# Reading a helical minibinder's interface through its substitutions

The target is a cyclic nucleotide-binding domain-containing protein from the SAR116 cluster.

Target sequence: MNYDFEKLAANFSRRFLKAGDVLFREGDTNGDGYIIETGELELIRNEGDTKIRTAVLGEGEVLGVWKILFANNARYFTAKTTVKTAVIVIPEAHLQAMLDQADPFLLHCFRKWLDVSRQYMKGSSSK

Starting binder, 65 residues: SVMERVFIKTENYFFQILRSKDEAAYKETLSKFKSFLESELKELKENGGSEDEIEFLEEMISDLN

The predicted pose of the binder on its target:
Amino acid sequence: MNYDFEKLAANFSRRFLKAGDVLFREGDTNGDGYIIETGELELIRNEGDTKIRTAVLGEGEVLGVWKILFANNARYFTAKTTVKTAVIVIPEAHLQAMLDQADPFLLHCFRKWLDVSRQYMKGSSSK
Amino acid sequence: SVMERVFIKTENYFFQILRSKDEAAYKETLSKFKSFLESELKELKENGGSEDEIEFLEEMISDLN
């Protein structure tokens, strides 16, 4: 949560988006992650023909960094800006390198937690 | 919803943990994550959250011990 954006921008690139721009779409295979420097994004997902806003993210929040943990390797949400927004871009290769050096037990736990919490967000109707 | 917040925070804390420069930063980050989960669990119980969601959060907290 406490990021030094000056230092991050020195090591990574920035992307600037207008209000209403799409950062990534549900189903995309690009694995880059993002840290919100300024602005706001909403996470949207399709449930049938209906679009559902699941979350709103603000400054200092990270999104889309662990897409590579899931089997289908595709974006689960559409990320769309609500205001003028700047993000720090973390390349997929950098994220993969972080995972390659992670403690295996820690990686196992977080993979499980993200997968299960994501399933609850789908509004599972299982009996 | 609680599960939306849990997903987002879990993603954020995992990123912070993997970026930790030393054991003190690592431990502090894990402690904050556990405190977040405990707060969300309390809210679920107070607001009549589902048993499945409560059990999941209890499991996460247990895994962190």
């Amino acid at each position: 949560m406490n990021y030094d954006f000056e230092k991050l921008a020195a090591n990574f690139s920035r992307r600037f988006l207008k209000a209403g721009d799409v950062l990534f779409r549900e189903g995309d295979t690009n694995g880059d992650g993002y840290i919100i420097e300024t602005g706001e994004l909403e996470l949207i997902r399709n449930e049938g023909d209906t679009k559902i806003r699941t979350a709103v993210l603000g400054e200092g929040e990270v999104l889309g960094v662990w897409k590579i943990l899931f089997a289908n390797n595709a974006r689960y949400f559409t990320a769309k800006t609500t205001v003028k927004t700047a993000v720090i871009v973390i390349p997929e290769a950098h994220l993969q390198a972080m995972l390659d050096q992670a403690d295996p037990f820690l990686l196992h736990c977080f993979r499980k937690w993200l997968d299960v919490s994501r399933q609850y967000m789908k509004g599972s109707s299982s009996k | 919803s609680v599960m939306e917040r849990v997903f987002i925070k879990t993603e954020n804390y995992f990123f912070q943990i993997l970026r930790s420069k030393d054991e003190a930063a690592y431990k502090e980050t894990l402690s904050k994550f556990k405190s977040f989960l405990e707060s969300e669990l309390k809210e679920l119980k107070e607001n009549g959250g589902s048993e499945d969601e409560i059990e999941f959060l209890e499991e996460m907290i247990s895994d962190l011990n």

The binder's first helix lay across target strand residues, including V62, and a largely hydrophobic helical surface around W66, M98 and F110. Its third helix ran beside target K112, W113 and Y120.

Nothing was measured in the lab: all structures and outcomes are computational predictions. Each mutant was compared with the baseline, the best design up to that point. Substitutions always refer to the binder.

## F15D

The calculation strongly disfavored F15D. In helix 1, F15 had occupied a pocket lined by target Y3, I35, V62, V65, W66, I90, L95 and M98. Aspartate hydrogen-bonded to Y3 but otherwise reached only V62 and W66, probably leaving a cavity and a poorly solvated charge.

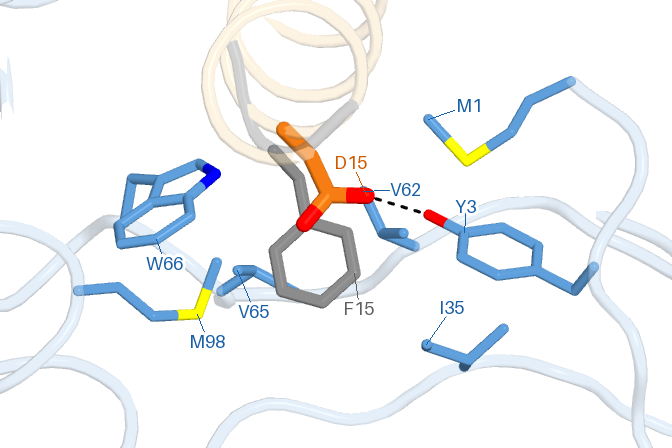
F15D near target Y3, V62 and W66, with the old side chain gray, the new one orange and target residues blue. In every panel, a dashed line is a polar contact in that particular model; a bond that most other predictions lack is treated as absent in the text.

## F15W

F15W came out about level in the prediction, so phenylalanine stayed. Tryptophan kept much of the pocket, including target I35, V62, V65 and M98, and hydrogen-bonded to Y3, while losing W66 and L95. Another large aromatic apparently fit without offering a net gain.

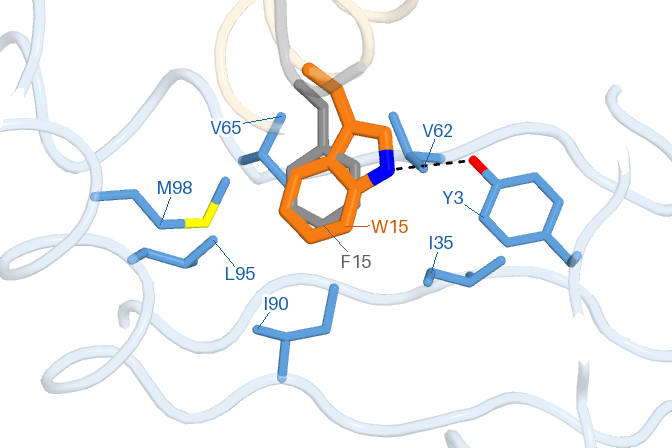
F15W among target Y3, I35, V62, V65 and M98.

## N12Q+R19Q

This helix 1 pair was predicted to stabilize the complex and became the baseline. Q12 preserved asparagine's hydrogen bond to the target V62 backbone and added one to E61, while binder K9 gained a salt bridge with E61. Q19 stayed against target M98 but lost Y3. Glutamine's longer reach at position 12 may have helped, though neither substitution was tried alone.

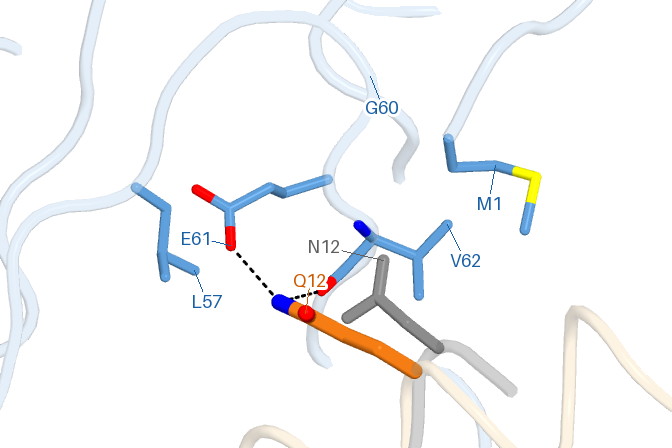
N12Q beside target E61 and V62.

## M3F+I17M

M3F+I17M fell far behind in the prediction. F3 touched target Y120, as methionine had, and M17 added L106 to the existing F110 contact. Elsewhere in helix 1, K9 lost its salt bridge and E11's hydrogen bonds rearranged. These contacts do not readily explain so large a drop.

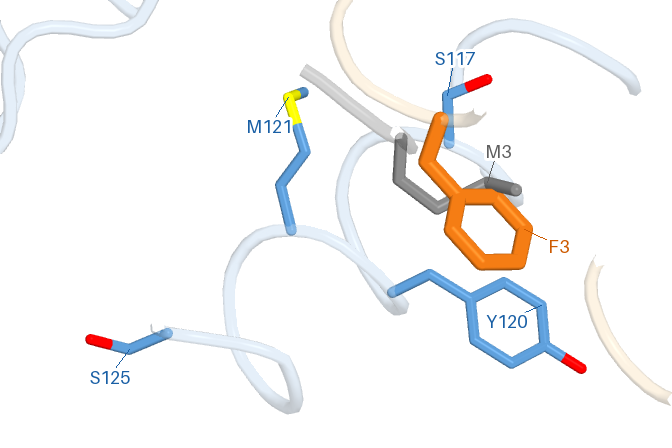
M3F near target S117, Y120 and M121.

## E53F+M60Y

By the model, E53F+M60Y was less likely to bind. Both helix 3 positions gained partners: F53 added target V116 to Y120, and Y60 kept W113 while hydrogen-bonding to the C109 backbone. However, binder K9 lost target E61 and binder T10 lost L114, so extra bulk on one helix may have disturbed the other.

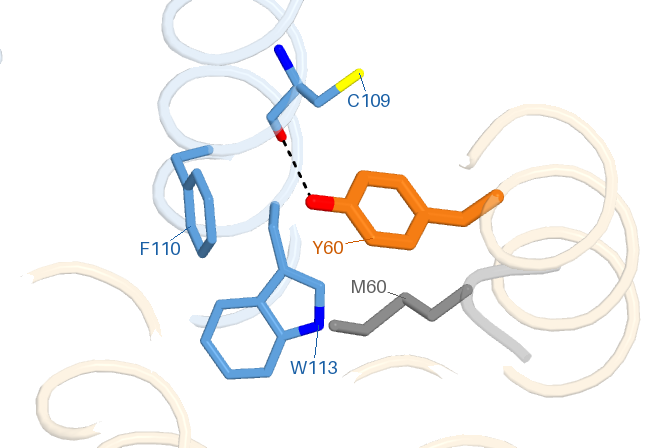
M60Y beside target C109, F110 and W113.

## F7M+Q16I

F7M+Q16I was computed to be highly unfavorable. F7 had rested among target F77, L114, R118 and M121. Methionine gave up L114 while reaching Y76 and S117, and I16 lost glutamine's contact with target M1. A flexible chain may fill this hollow less well than a ring, but either substitution could be responsible.

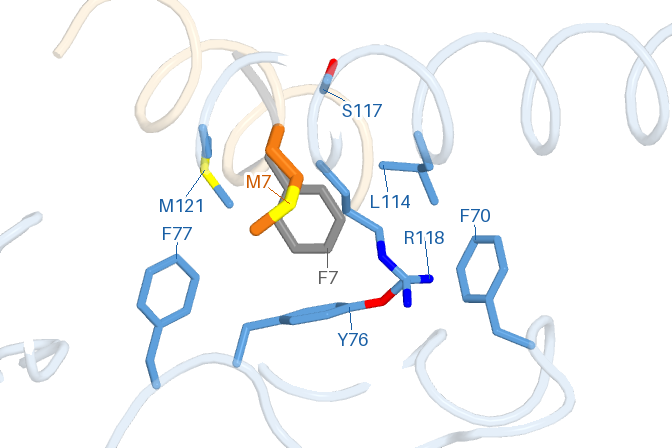
F7M among target Y76, F77, L114, R118 and M121.

## E11I+I17V

The model predicted that E11I+I17V would greatly destabilize the complex, and the binder took a different pose. E11 had hydrogen-bonded to the target W66 backbone, which an isoleucine side chain cannot do. I11 instead met target W113, and V17 had no lasting contact where isoleucine had touched F110. Losing a polar anchor plausibly contributed to the shift.

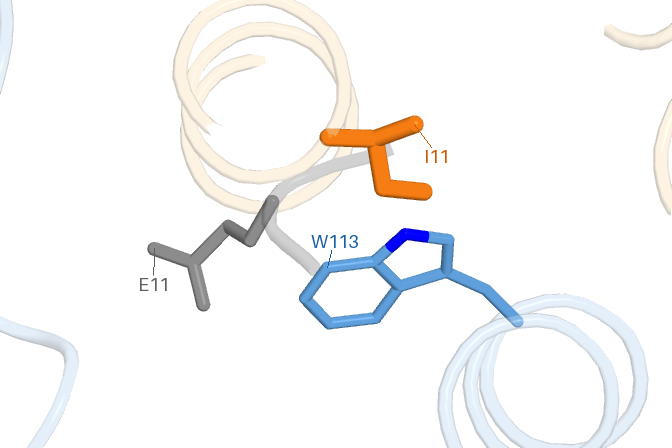
E11I with target W113, the old binder laid onto the new pose.

## Q12E+D52E+F56Y

Q12E+D52E+F56Y was heavily disfavored by the calculation. E12 lost glutamine's hydrogen bonds and put a negative charge near target E61, a likely repulsion. In helix 3, E52 made a backbone hydrogen bond to target Y120, and Y56 added bonds to S117 and the W113 backbone. Any benefit from those was outweighed.

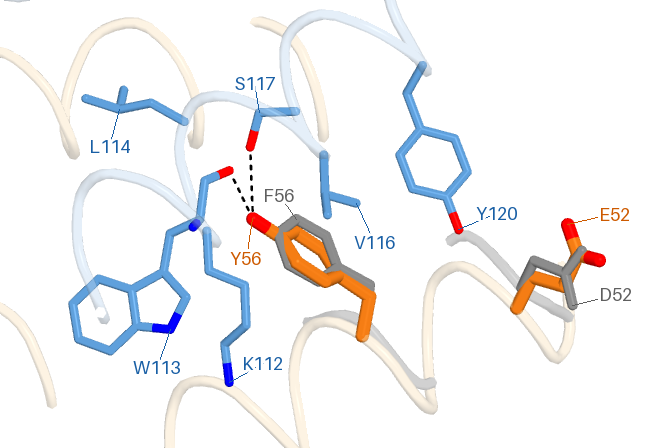
F56Y and D52E near target W113, V116, S117 and Y120.

## F7A+K9E

F7A+K9E came out behind in the prediction. Alanine only grazed the hollow that F7 had filled, losing target F77 and R118. E9 replaced a salt bridge to target E61 with like charges close together. Both the missing bulk and the repulsion are plausible costs.

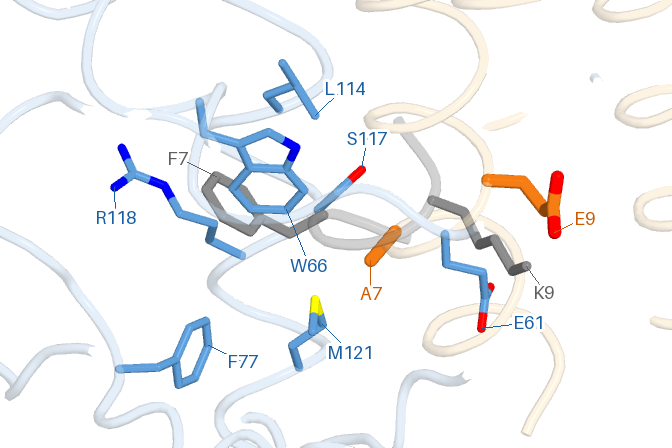
F7A and K9E with target E61, F77, L114 and M121.

## I17F

On its own, I17F was computed to be unfavorable. The ring kept target F110 and added L106, but binder K9 lost its salt bridge and binder E11 lost a hydrogen bond to target W66. The cause is unclear, though more hydrophobic contact here was evidently not enough.

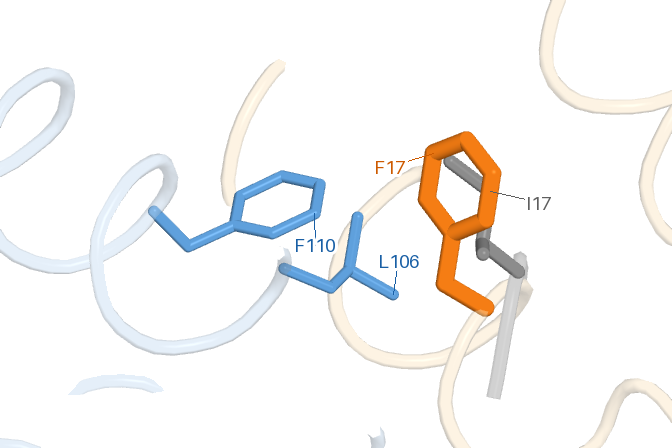
I17F against target L106 and F110.

## Q16A+I17Y+Y26Q

The calculation favored Q16A+I17Y+Y26Q, which became the baseline. Y17 touched target L106 and F110, as phenylalanine had, but also hydrogen-bonded to the D103 backbone. A16 still met target M1, while Q26 in helix 2 gave up a marginal contact with L106. The tyrosine hydroxyl is an appealing explanation, but its contribution was not isolated. The predicted gain came despite the loss of binder K9's salt bridge, suggesting that bridge was dispensable.

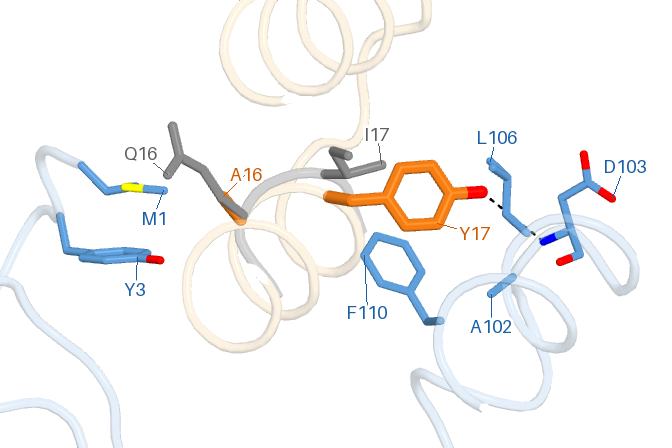
I17Y and Q16A near target M1, D103, L106 and F110.

## L18M+F33Y+F56Y

This mutant was much less likely to bind, by the model. M18 added target A102 to M98 and L99, and Y33 in helix 2 stayed against W113. Y56 hydrogen-bonded to target S117 and the W113 backbone but lost phenylalanine's nonpolar contacts with W113 and Y120. Binder Y17 also lost its bond to target D103. As in the earlier F56Y mutant, new hydrogen bonds did not rescue the combination.

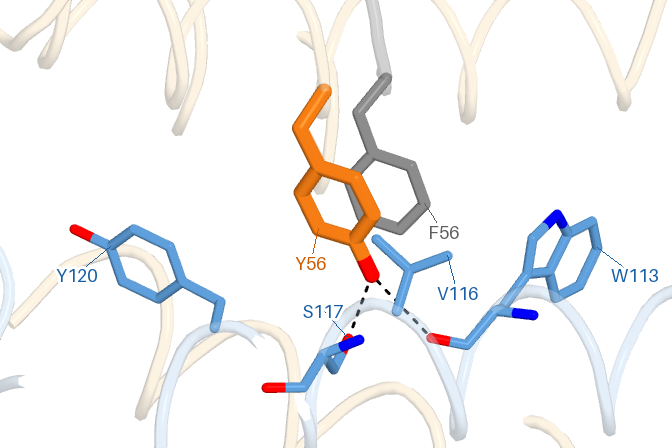
F56Y among target W113, V116, S117 and Y120.

## E4K

E4K came out ahead in the prediction and was carried forward. Near the start of helix 1, glutamate had formed a salt bridge with target R45 and touched T54 and M121. Lysine kept only M121, so the local contacts do not explain the gain. Farther along, binder F14 picked up target I68 and binder Y17 picked up A102, perhaps reflecting a better-seated helix.

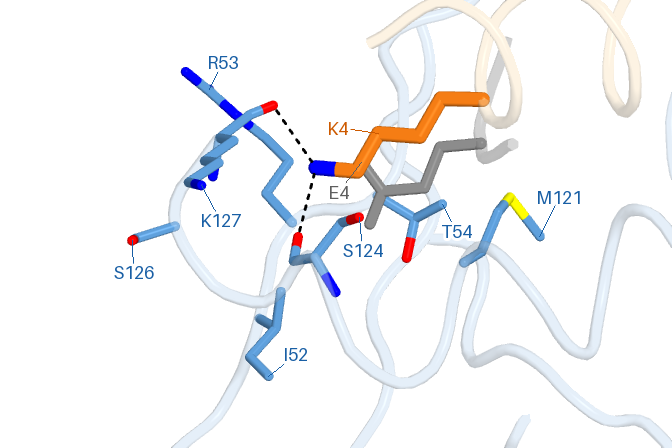
E4K near target R53, T54 and M121.

## V6L+Q12V+Q19Y

A large destabilization of the complex was predicted for V6L+Q12V+Q19Y. L6 made firmer contact with target S117, and Y19 added target L8 to M98. V12 remained beside target E61 and V62 and reached M1, but lost the hydrogen bond to the V62 backbone. That loss may have mattered, as may valine's poor helix propensity.

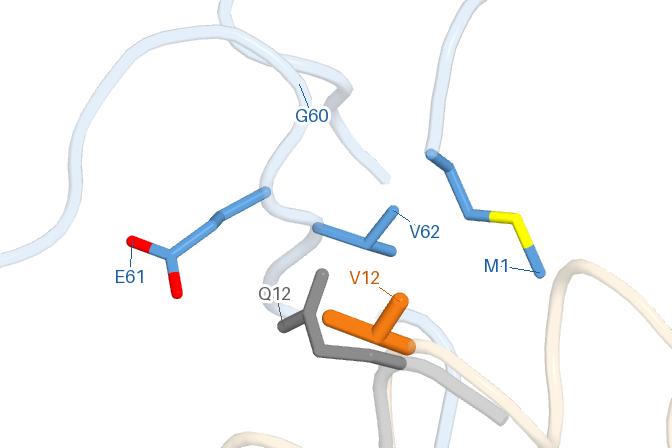
Q12V near target M1, E61 and V62.

## F7V+E11Y+F14V

The prediction put F7V+E11Y+F14V far behind. V7 retained only target S117 and M121. Y11 touched W66 but lost glutamate's hydrogen bonds to the backbone of target G64, V65 and W66, at a helix start well suited to a carboxylate. V14 kept only F110 from a patch that included target V65, W66, I68, L69 and L99. With so much removed together, the cost cannot be apportioned.

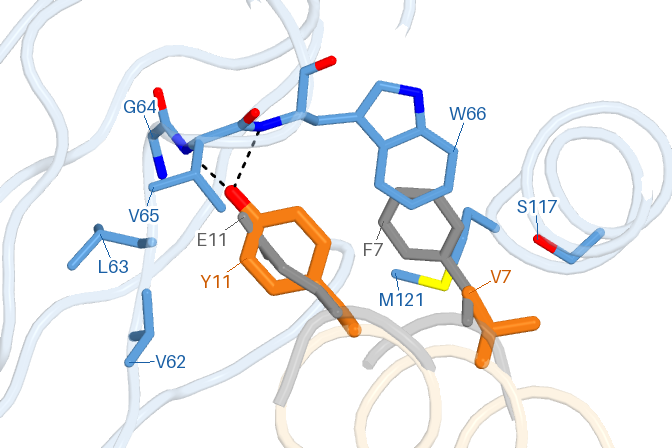
E11Y and F7V with target G64, V65, W66, S117 and M121.

## Q12I+F14A

Q12I+F14A was also computed to be very unfavorable. Like valine, I12 stayed against target E61 and V62 without the backbone hydrogen bond. A14 still touched target W66 and F110 but could not reach V65, I68, L69 or L99, probably leaving a hydrophobic gap.

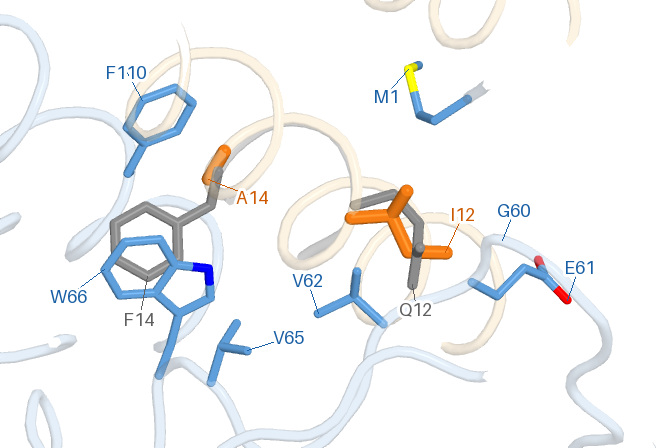
F14A and Q12I near target E61, V62, W66 and F110.

## F15I

The calculation sharply disfavored F15I. Isoleucine kept target V62 and V65 but lost Y3, I35, L95 and M98, and neighboring binder F14 lost target V65 and I68. Taken with aspartate and tryptophan, this suggests that the pocket needs the size and reach of an aromatic ring, beyond hydrophobicity alone.

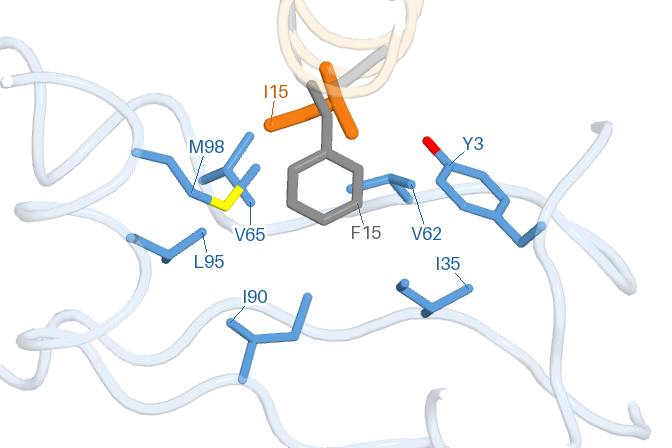
F15I among target Y3, I35, V62, V65, L95 and M98.

## The final design

The best design carried E4K+N12Q+Q16A+I17Y+R19Q+Y26Q. It came out far ahead of the start in the prediction, with a confidently modelled interface.

Final sequence: SVMKRVFIKTEQYFFAYLQSKDEAAQKETLSKFKSFLESELKELKENGGSEDEIEFLEEMISDLN

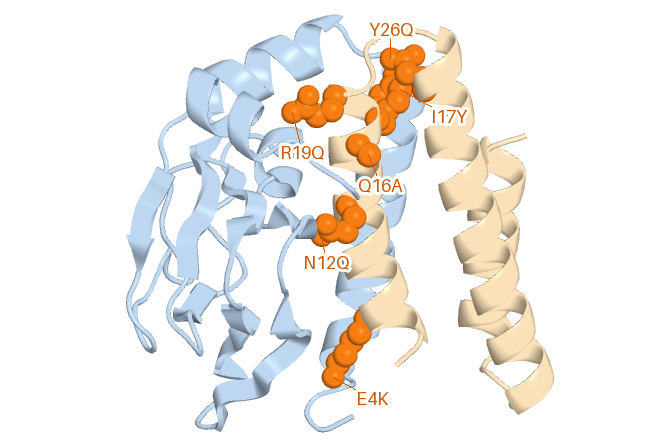
The final complex, with the target pale blue, the binder pale orange and side chains that differ from the start as orange spheres.

## What this target wants

The predictions favor a first helix that presents aromatic rings at binder positions 7, 14 and 15. The evidence is clearest at 15, where phenylalanine or tryptophan suited the pocket around target I35, V62 and M98. Support for F7, near target F77 and M121, and F14, near W66 and F110, comes from combined substitutions.

Among these rings, the model prefers polar side chains that bond to the target backbone: glutamate at 11 for G64 through W66, and glutamine or the original asparagine at 12 for V62. Lysine was favored over glutamate at 4, and tyrosine at 17 belonged to a favored combination. Helix 3 covered target W113 and Y120 with its original residues, including F56 and M60, while binder E59 and D63 paired with target K112.

The predictions argue against shrinking the aromatic anchors, putting a charge in the position 15 pocket, making 11 or 12 hydrophobic, or placing acids near target E61. Added bulk and extra hydrogen bonds were not reliably rewarded, so each is best judged alongside what the rest of the interface loses.